# Mutating an antibody Fv against UPF0213 protein PA14_14150

The starting design was an antibody Fv that sat across a helix and the following loop of UPF0213 protein PA14_14150, from Pseudomonas aeruginosa. All structures and binding effects reported here were predicted, not measured.

Target: MSEATAATAAIGKCWSVYLVRAENGALYCGISDDPLRRFDTHCSGKGARFFHSSPARALVYVEACASKGDALRRERAIKALSKRAKERLLVGVPVLREVGEPAI

Starting design: VH: QVQLVQSGAEVKKPGASVKVSCKAFGYTFTNAVIHWVRQAPGQGLEWVGWIFPSYGNTNYAQKFQGRVTMTRDTSISTAYMELSRLRSDDTAVYYCARLEILPGGYQYFGYWGQGTMVTVSS VL: DIQMTQSPSSVSASVGDRVTIACRASQSIDDDLNWYQQRPGKAPQLLIYAASTLQSGVPSRFSGSGSGTDFTLTINSLQPEDFATYYCQQSYSLPFTFGGGTKLEIK

Predicted structure:
């Protein structure tokens, strides 16, 4: 029924699904056990080819998952969402890091 | 079993500050955004801002920018809202609430603290 | 900011009545509209999200409809426990904003 994702993830070795905003406004979805480091890799040009034509700009969503398998399933589900539904995910949550920002 | 428990009522004079706590139970505190919403006596609900406990990022409604500070202590699963330079129109019940995000991206406040009455009077 | 206008501000009704509460947004918010019930002295509780989807545990006498700018909460066959204040809230964009509330009083 309510499948809010906030309630269950363990802190330790934790896989997350995340979204990165590109400069052209597009959203990239991936998984990582360290989404901040992965975002920095995307910003450096050594990450996904998605960013070759439009550089990574901001880490805009992180959702902890119970396992890598759960993160992969969630990634697939998020990728299937319309652009509007992906934007809906972002409304009440932080921009976690922008290109050139020091870690907080 | 998710529960948010807030600190007790406060009475303050104009010009003072107040710090309200919100302790989380029954979930991993760092995985969800905590929003703060207030309600003046006999009036409606007003959004104050949010904090993401994992990284400590915040966003404040423009009305409160410069007077509100939201923090957290992850070791005790507790979020805080501090409002400074209090005036009589800050008298309200202050709620913390957990943002729920559903698979289709829909968002709502699913779990609320019991509220903390802050009374500002001379 | 998106302004949310609720009407009426209060309504007095009898057990068994049908009550309809309207909520209007100052711009389209698609179906990103929530309804909360607040009993005296208590925190709000979610009734409906996505304009029309009932939260688990909410009685079926509650229903929501609408999209875009015009939304309605309907209570069929009003019960004594429905005596409360009702708020709509948009989740389309920050700042999240609430309607002014509708106080439901039972005669």

H: and L: mark the binder's heavy and light chains, and unprefixed residues are the target's. Numbering is sequential along each chain.

The heavy chain lay along the target's G92–L96 stretch, with H:W50 and H:F52 against P94. H:H35 hydrogen-bonded to the backbone of G92, and H:Q107 to that of R88, L89 and G92. On the light chain, L:D30, L:D31 and L:D32 formed an acidic patch facing the helical residues R84 and R88. Each mutant was made from, and compared with, the best design so far: the incumbent.

## CDR-H1 and the light-chain edge

In the model, H:Y27→M appeared to leave the Fv worse at binding the target. Neither side chain held a steady target contact. H:N31 gained contact with A64, but CDR-H3 lost its backbone hydrogen bonds to R74 and R88, so the tyrosine may have supported the binding loops indirectly.

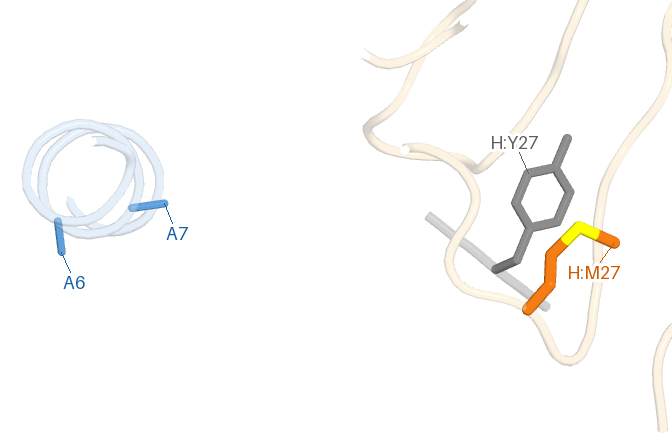
H:Y27→M near A6 and A7, with the old side chain gray, the new one orange and target residues blue. Each close-up shows one of several predicted models, with close polar atoms joined by dashes; the description keeps to bonds found in a majority of the models.

In simulations of the complex, the H:V33→A/L:D30→E mutant was predicted to bind less favorably than the incumbent. The smaller alanine gave up V93 and only grazed G92, while the longer glutamate formed salt bridges with R88 as well as R84. The CDR-H3 backbone bonds to R74 and R88 again disappeared. Neither mutation could be blamed alone.

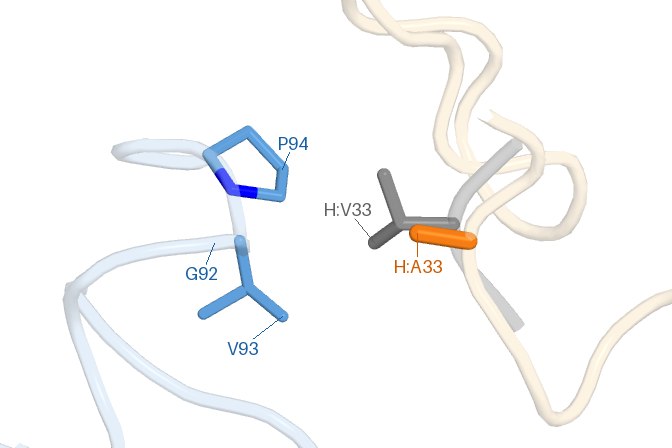
H:V33→A beside G92, V93 and P94.

The L:Y92→D mutant brought no predicted gain and no loss. In CDR-L3, a ring resting against R84 became a carboxylate salt-bridged to it. The charge pair perhaps only repaid the lost packing, and the tyrosine stayed.

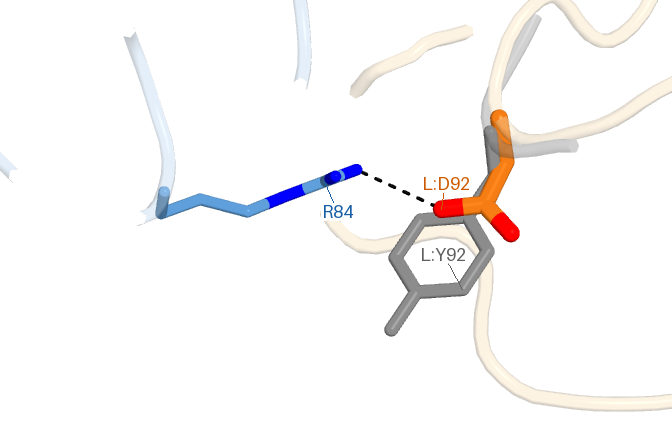
L:Y92→D beside R84.

The H:A32→Y mutant was computed to be about as good a binder as the incumbent. Where alanine had no steady contact, tyrosine reached A6 and hydrogen-bonded to the backbone of S2. Some packing on G92 and the bond to R74 were lost, possibly offsetting these gains at the target's N-terminus. The mutation was not kept.

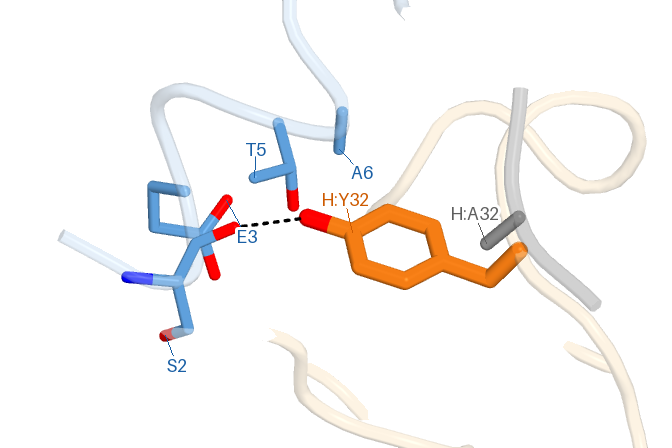
H:A32→Y with S2, E3, T5 and A6.

## CDR-H3, CDR-H2 and the end of the target helix

H:L102→T/L:D30→E, placed in the incumbent, shifted predicted binding slightly for the better, and both mutations were carried forward. In CDR-H3, leucine had leaned on A4, whereas threonine only brushed R74 and L89. The glutamate kept the salt bridge to R84 and added packing against it, plausibly through its extra methylene. How the small gain divided between them was unresolved.

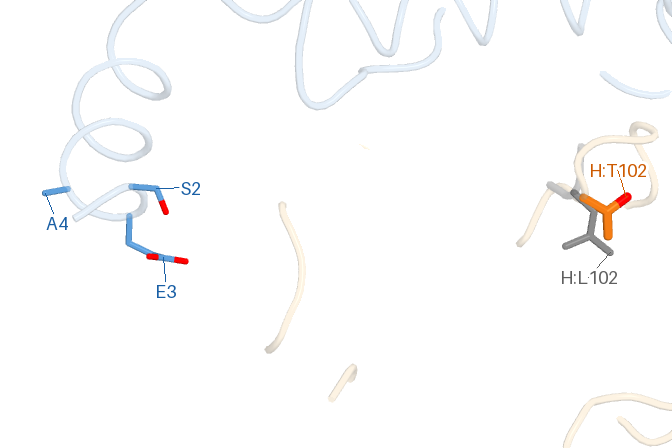
H:L102→T with S2, E3 and A4.

With H:Q107→N, the modelled binder gripped the target worse. Glutamine had hydrogen-bonded to the backbone of R88, L89 and G92, where the helix runs into the loop. Asparagine merely skimmed R88 and V91, and L:D32 lost its salt bridge to R88. The same amide on a shorter side chain apparently could not reach.

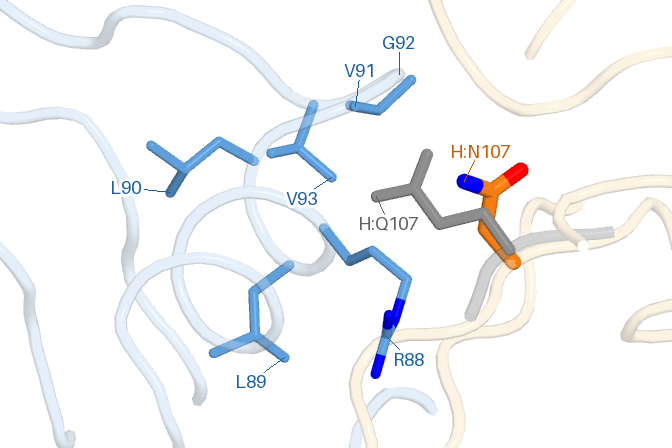
H:Q107→N beside the R88–V93 stretch.

In the model, H:N57→Q appeared to leave binding no better or worse, so asparagine stayed. This CDR-H2 position remained against P94, while its hydrogen bond moved from the backbone of V95 to that of L96. The extended target chain seemed to offer a partner for either amide length.

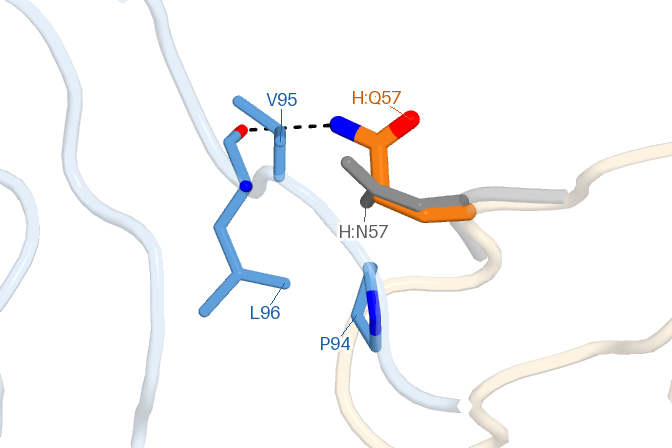
H:N57→Q alongside P94, V95 and L96.

In simulations, the H:T102→F mutant was computed to bind less favorably than the incumbent. Threonine's glancing contacts with R74 and L89 gave way to a ring against M1. Elsewhere, the H:N57 bond to V95 was lost, along with some light-chain packing on R84 and G92. As with the original leucine, hydrophobic contact with the N-terminus seemed to be worth little.

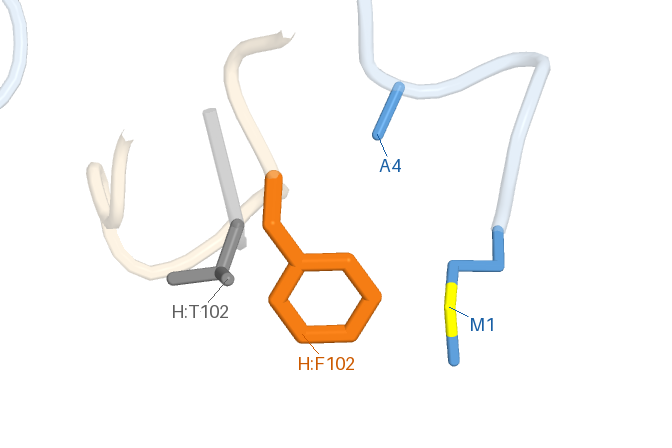
H:T102→F with M1 and A4.

The H:F52→N/H:Q107→N mutant was predicted to bind worse and was dropped. H:N52 kept P94 but lost the phenyl ring's contact with L96, and H:N107 again missed the backbone hydrogen bonds. Since H:Q107→N had been unfavorable alone, the separate cost of losing the ring remained unknown.

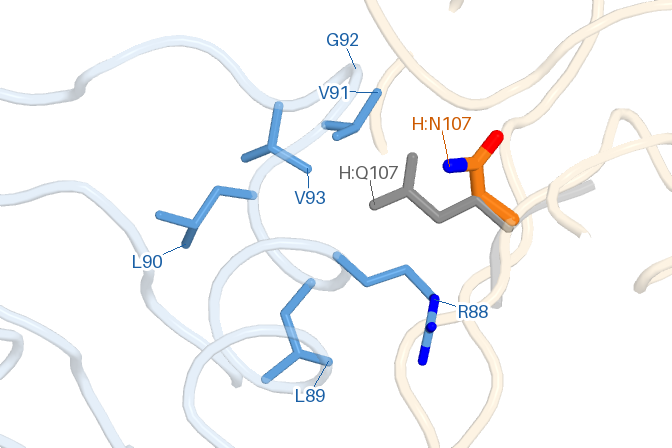
H:Q107→N with target residues R88 through V93.

The H:W50→I mutant was a better predicted binder than the incumbent and replaced it. Tryptophan in CDR-H2 had covered V93 and P94. Isoleucine sat against G92 and P94, and H:V33 now reached P94 too. A smaller, branched hydrophobe probably let the target loop settle more snugly against the heavy chain.

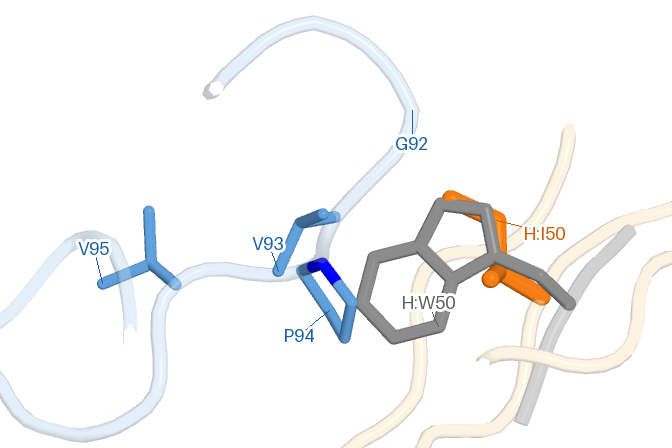
H:W50→I beside G92, V93, P94 and V95.

Placing H:N57→F/H:G104→F in the incumbent shifted computed binding sharply for the worse. H:F57 lay along P94, V95 and L96 but could not supply asparagine's hydrogen bonds. H:F104 kept its backbone bond to R88 and added contact with L81. The pose shifted, and both H:H35 and H:I50 lost G92. Added bulk may have pushed the loop out of its seat, though neither mutation was tested alone.

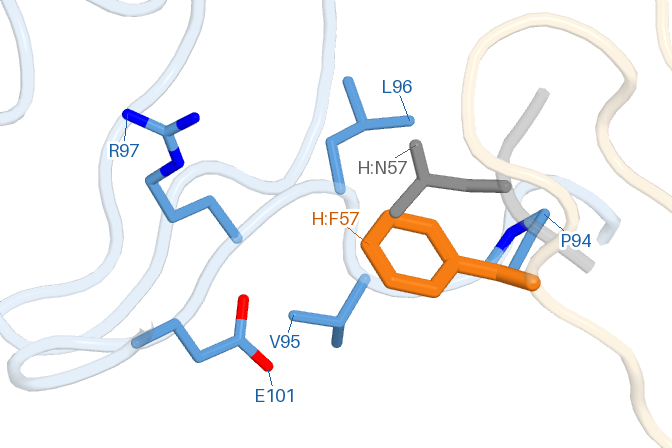
H:N57→F with P94, V95, L96, R97 and E101.

With H:Q107→L, the binder was predicted to grip the target far worse. Leucine touched R88 and V91 in a different binding pose. Although close to glutamine in size, its side chain cannot hydrogen-bond, which suggested that filling the space was not enough.

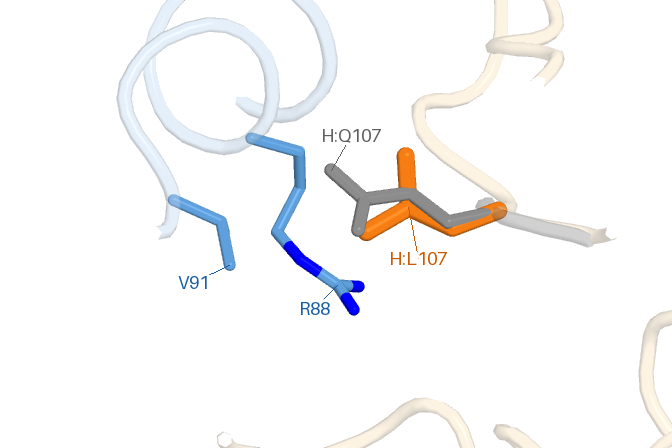
H:Q107→L near R88 and V91, with the old binder superimposed on the new pose.

In the model, H:Q107→H appeared to leave the Fv far worse at binding. No reliable pose emerged, so no new contacts could be assigned. Histidine can form hydrogen bonds, but its rigid ring presumably could not reproduce glutamine's bonds to the target backbone.

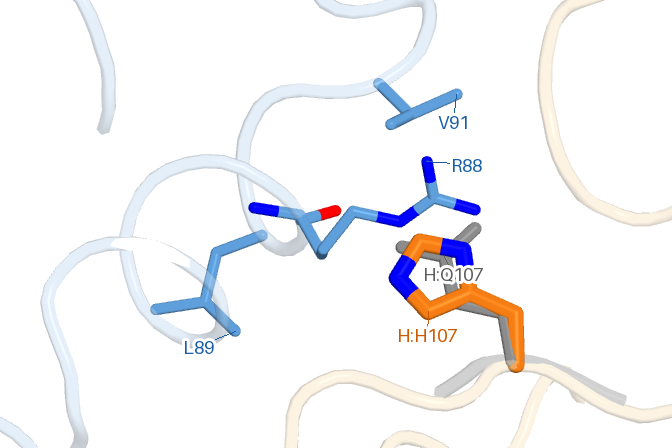
H:Q107→H with R88, L89 and V91, the old binder overlaid on the new pose.

In simulations, the H:Q107→S mutant was predicted to bind far less favorably than the incumbent. Its placement on the target was also uncertain. Serine was probably too short to span the R88, L89 and G92 backbone. Taken together, the substitutions here pointed to a need for both glutamine's length and its amide.

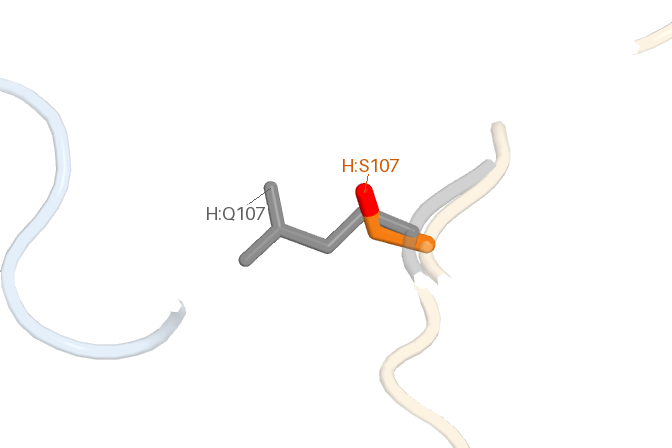
H:Q107→S with the old binder overlaid on the new pose and no target residue near enough to draw.

## The heavy chain around G92 and P94

The H:T58→I mutant was a keeper, predicted to bind better, and became the incumbent. Threonine and isoleucine alike only grazed P94 from CDR-H2, and the only contact change elsewhere was the loss of the L:D31 salt bridge to R88. The contacts did not explain the improvement.

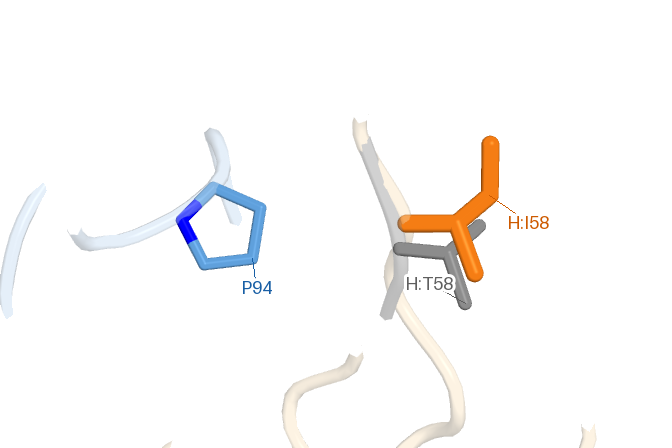
H:T58→I near P94.

The H:H35→K mutant was computed to be a worse binder than the incumbent. Histidine in CDR-H1 had rested on G92 and hydrogen-bonded to its backbone, while lysine made no lasting target contact. H:V33 also lost P94, although L:D31 regained R88. Glycine leaves its backbone exposed, and a compact polar ring seemed to suit that surface better than a flexible, charged chain.

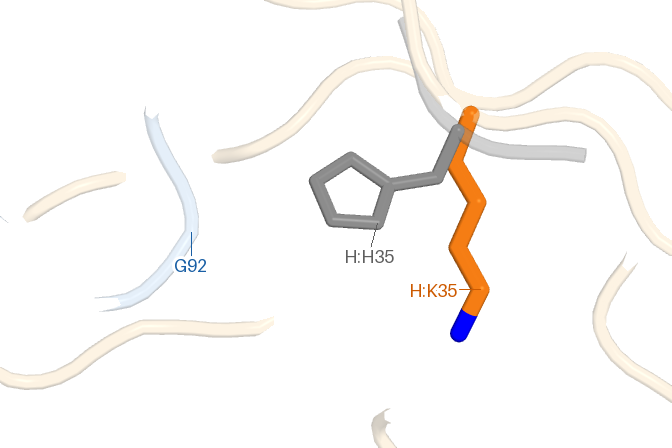
H:H35→K beside G92.

## CDR-L1 and CDR-L3

L:D32→Y, placed in the incumbent, shifted predicted binding unfavorably. Aspartate had formed salt bridges with both R84 and R88, whereas tyrosine simply lay against R88. H:G104 and H:Y106 lost their hold on that arginine too. The carboxylate may have both balanced the arginines' charge and positioned them for neighboring contacts.

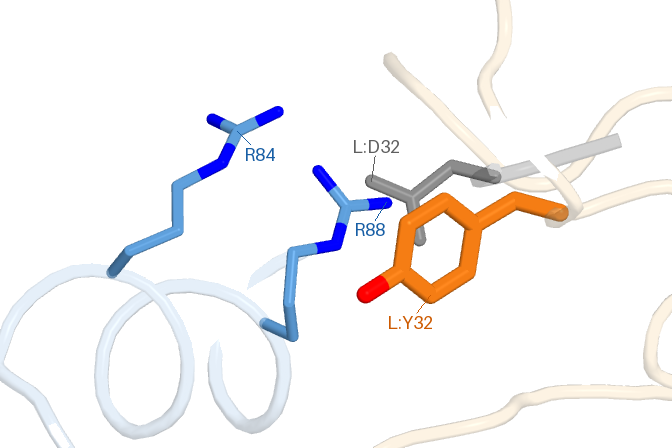
L:D32→Y with R84 and R88.

With L:S93→W, the modelled binder gripped the target far worse. Serine in CDR-L3 had made only faint contact with V91, and the mutant could not be placed with confidence. The large indole may not have fitted so close to the interface, but there were no dependable contacts to confirm this.

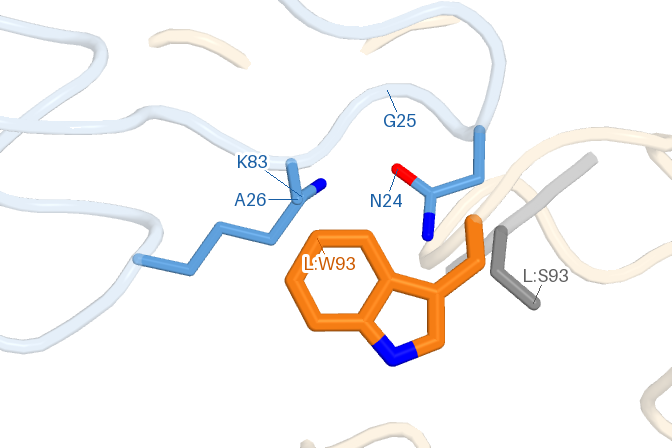
L:S93→W with N24, G25, A26 and K83, the old binder superimposed on the new pose.

## The whole interface

The best design carried H:W50→I/H:T58→I/H:L102→T/L:D30→E. It was predicted to bind far better than the starting design, and its interface was modelled with confidence.

Final design: VH: QVQLVQSGAEVKKPGASVKVSCKAFGYTFTNAVIHWVRQAPGQGLEWVGIIFPSYGNINYAQKFQGRVTMTRDTSISTAYMELSRLRSDDTAVYYCARLEITPGGYQYFGYWGQGTMVTVSS VL: DIQMTQSPSSVSASVGDRVTIACRASQSIEDDLNWYQQRPGKAPQLLIYAASTLQSGVPSRFSGSGSGTDFTLTINSLQPEDFATYYCQQSYSLPFTFGGGTKLEIK

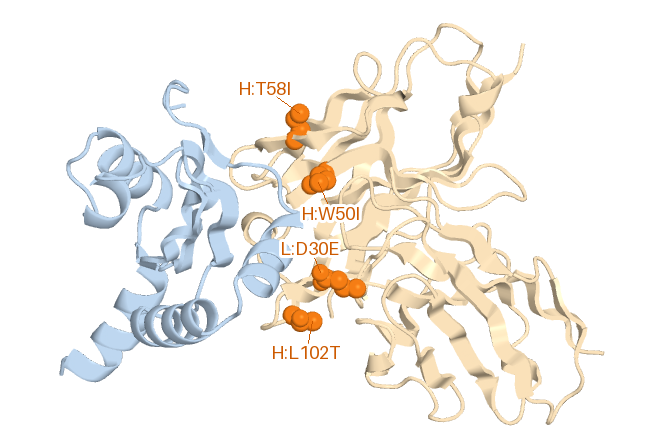
The final complex, with the target pale blue, the binder pale orange and side chains that differ from the start as orange spheres.

The predictions favored a binder that hydrogen-bonds to the target backbone where the helix ends. Glutamine at H:107 was the clearest requirement, since shorter, nonpolar and ring-shaped replacements all fared worse. Histidine at H:35 suited G92, and either amide served at H:57 along V95 and L96.

Around G92–L96, they favored close hydrophobic packing, supplied by H:V33, H:I50 and H:F52, with isoleucine preferred to tryptophan at H:50. Isoleucine also helped at H:58, for reasons the contacts left open. Facing R84 and R88, aspartate at L:32 was worth preserving, while an extra acid at L:92 added nothing. Glutamate at L:30 and threonine at H:102 were favored only slightly, and as a pair.

The predictions argued against trading backbone hydrogen bonds for nonpolar contact, and gave no reward for reaching toward the target's N-terminus. They also disfavored new aromatic bulk at H:102, L:32 and L:93, and at H:57 and H:104 together.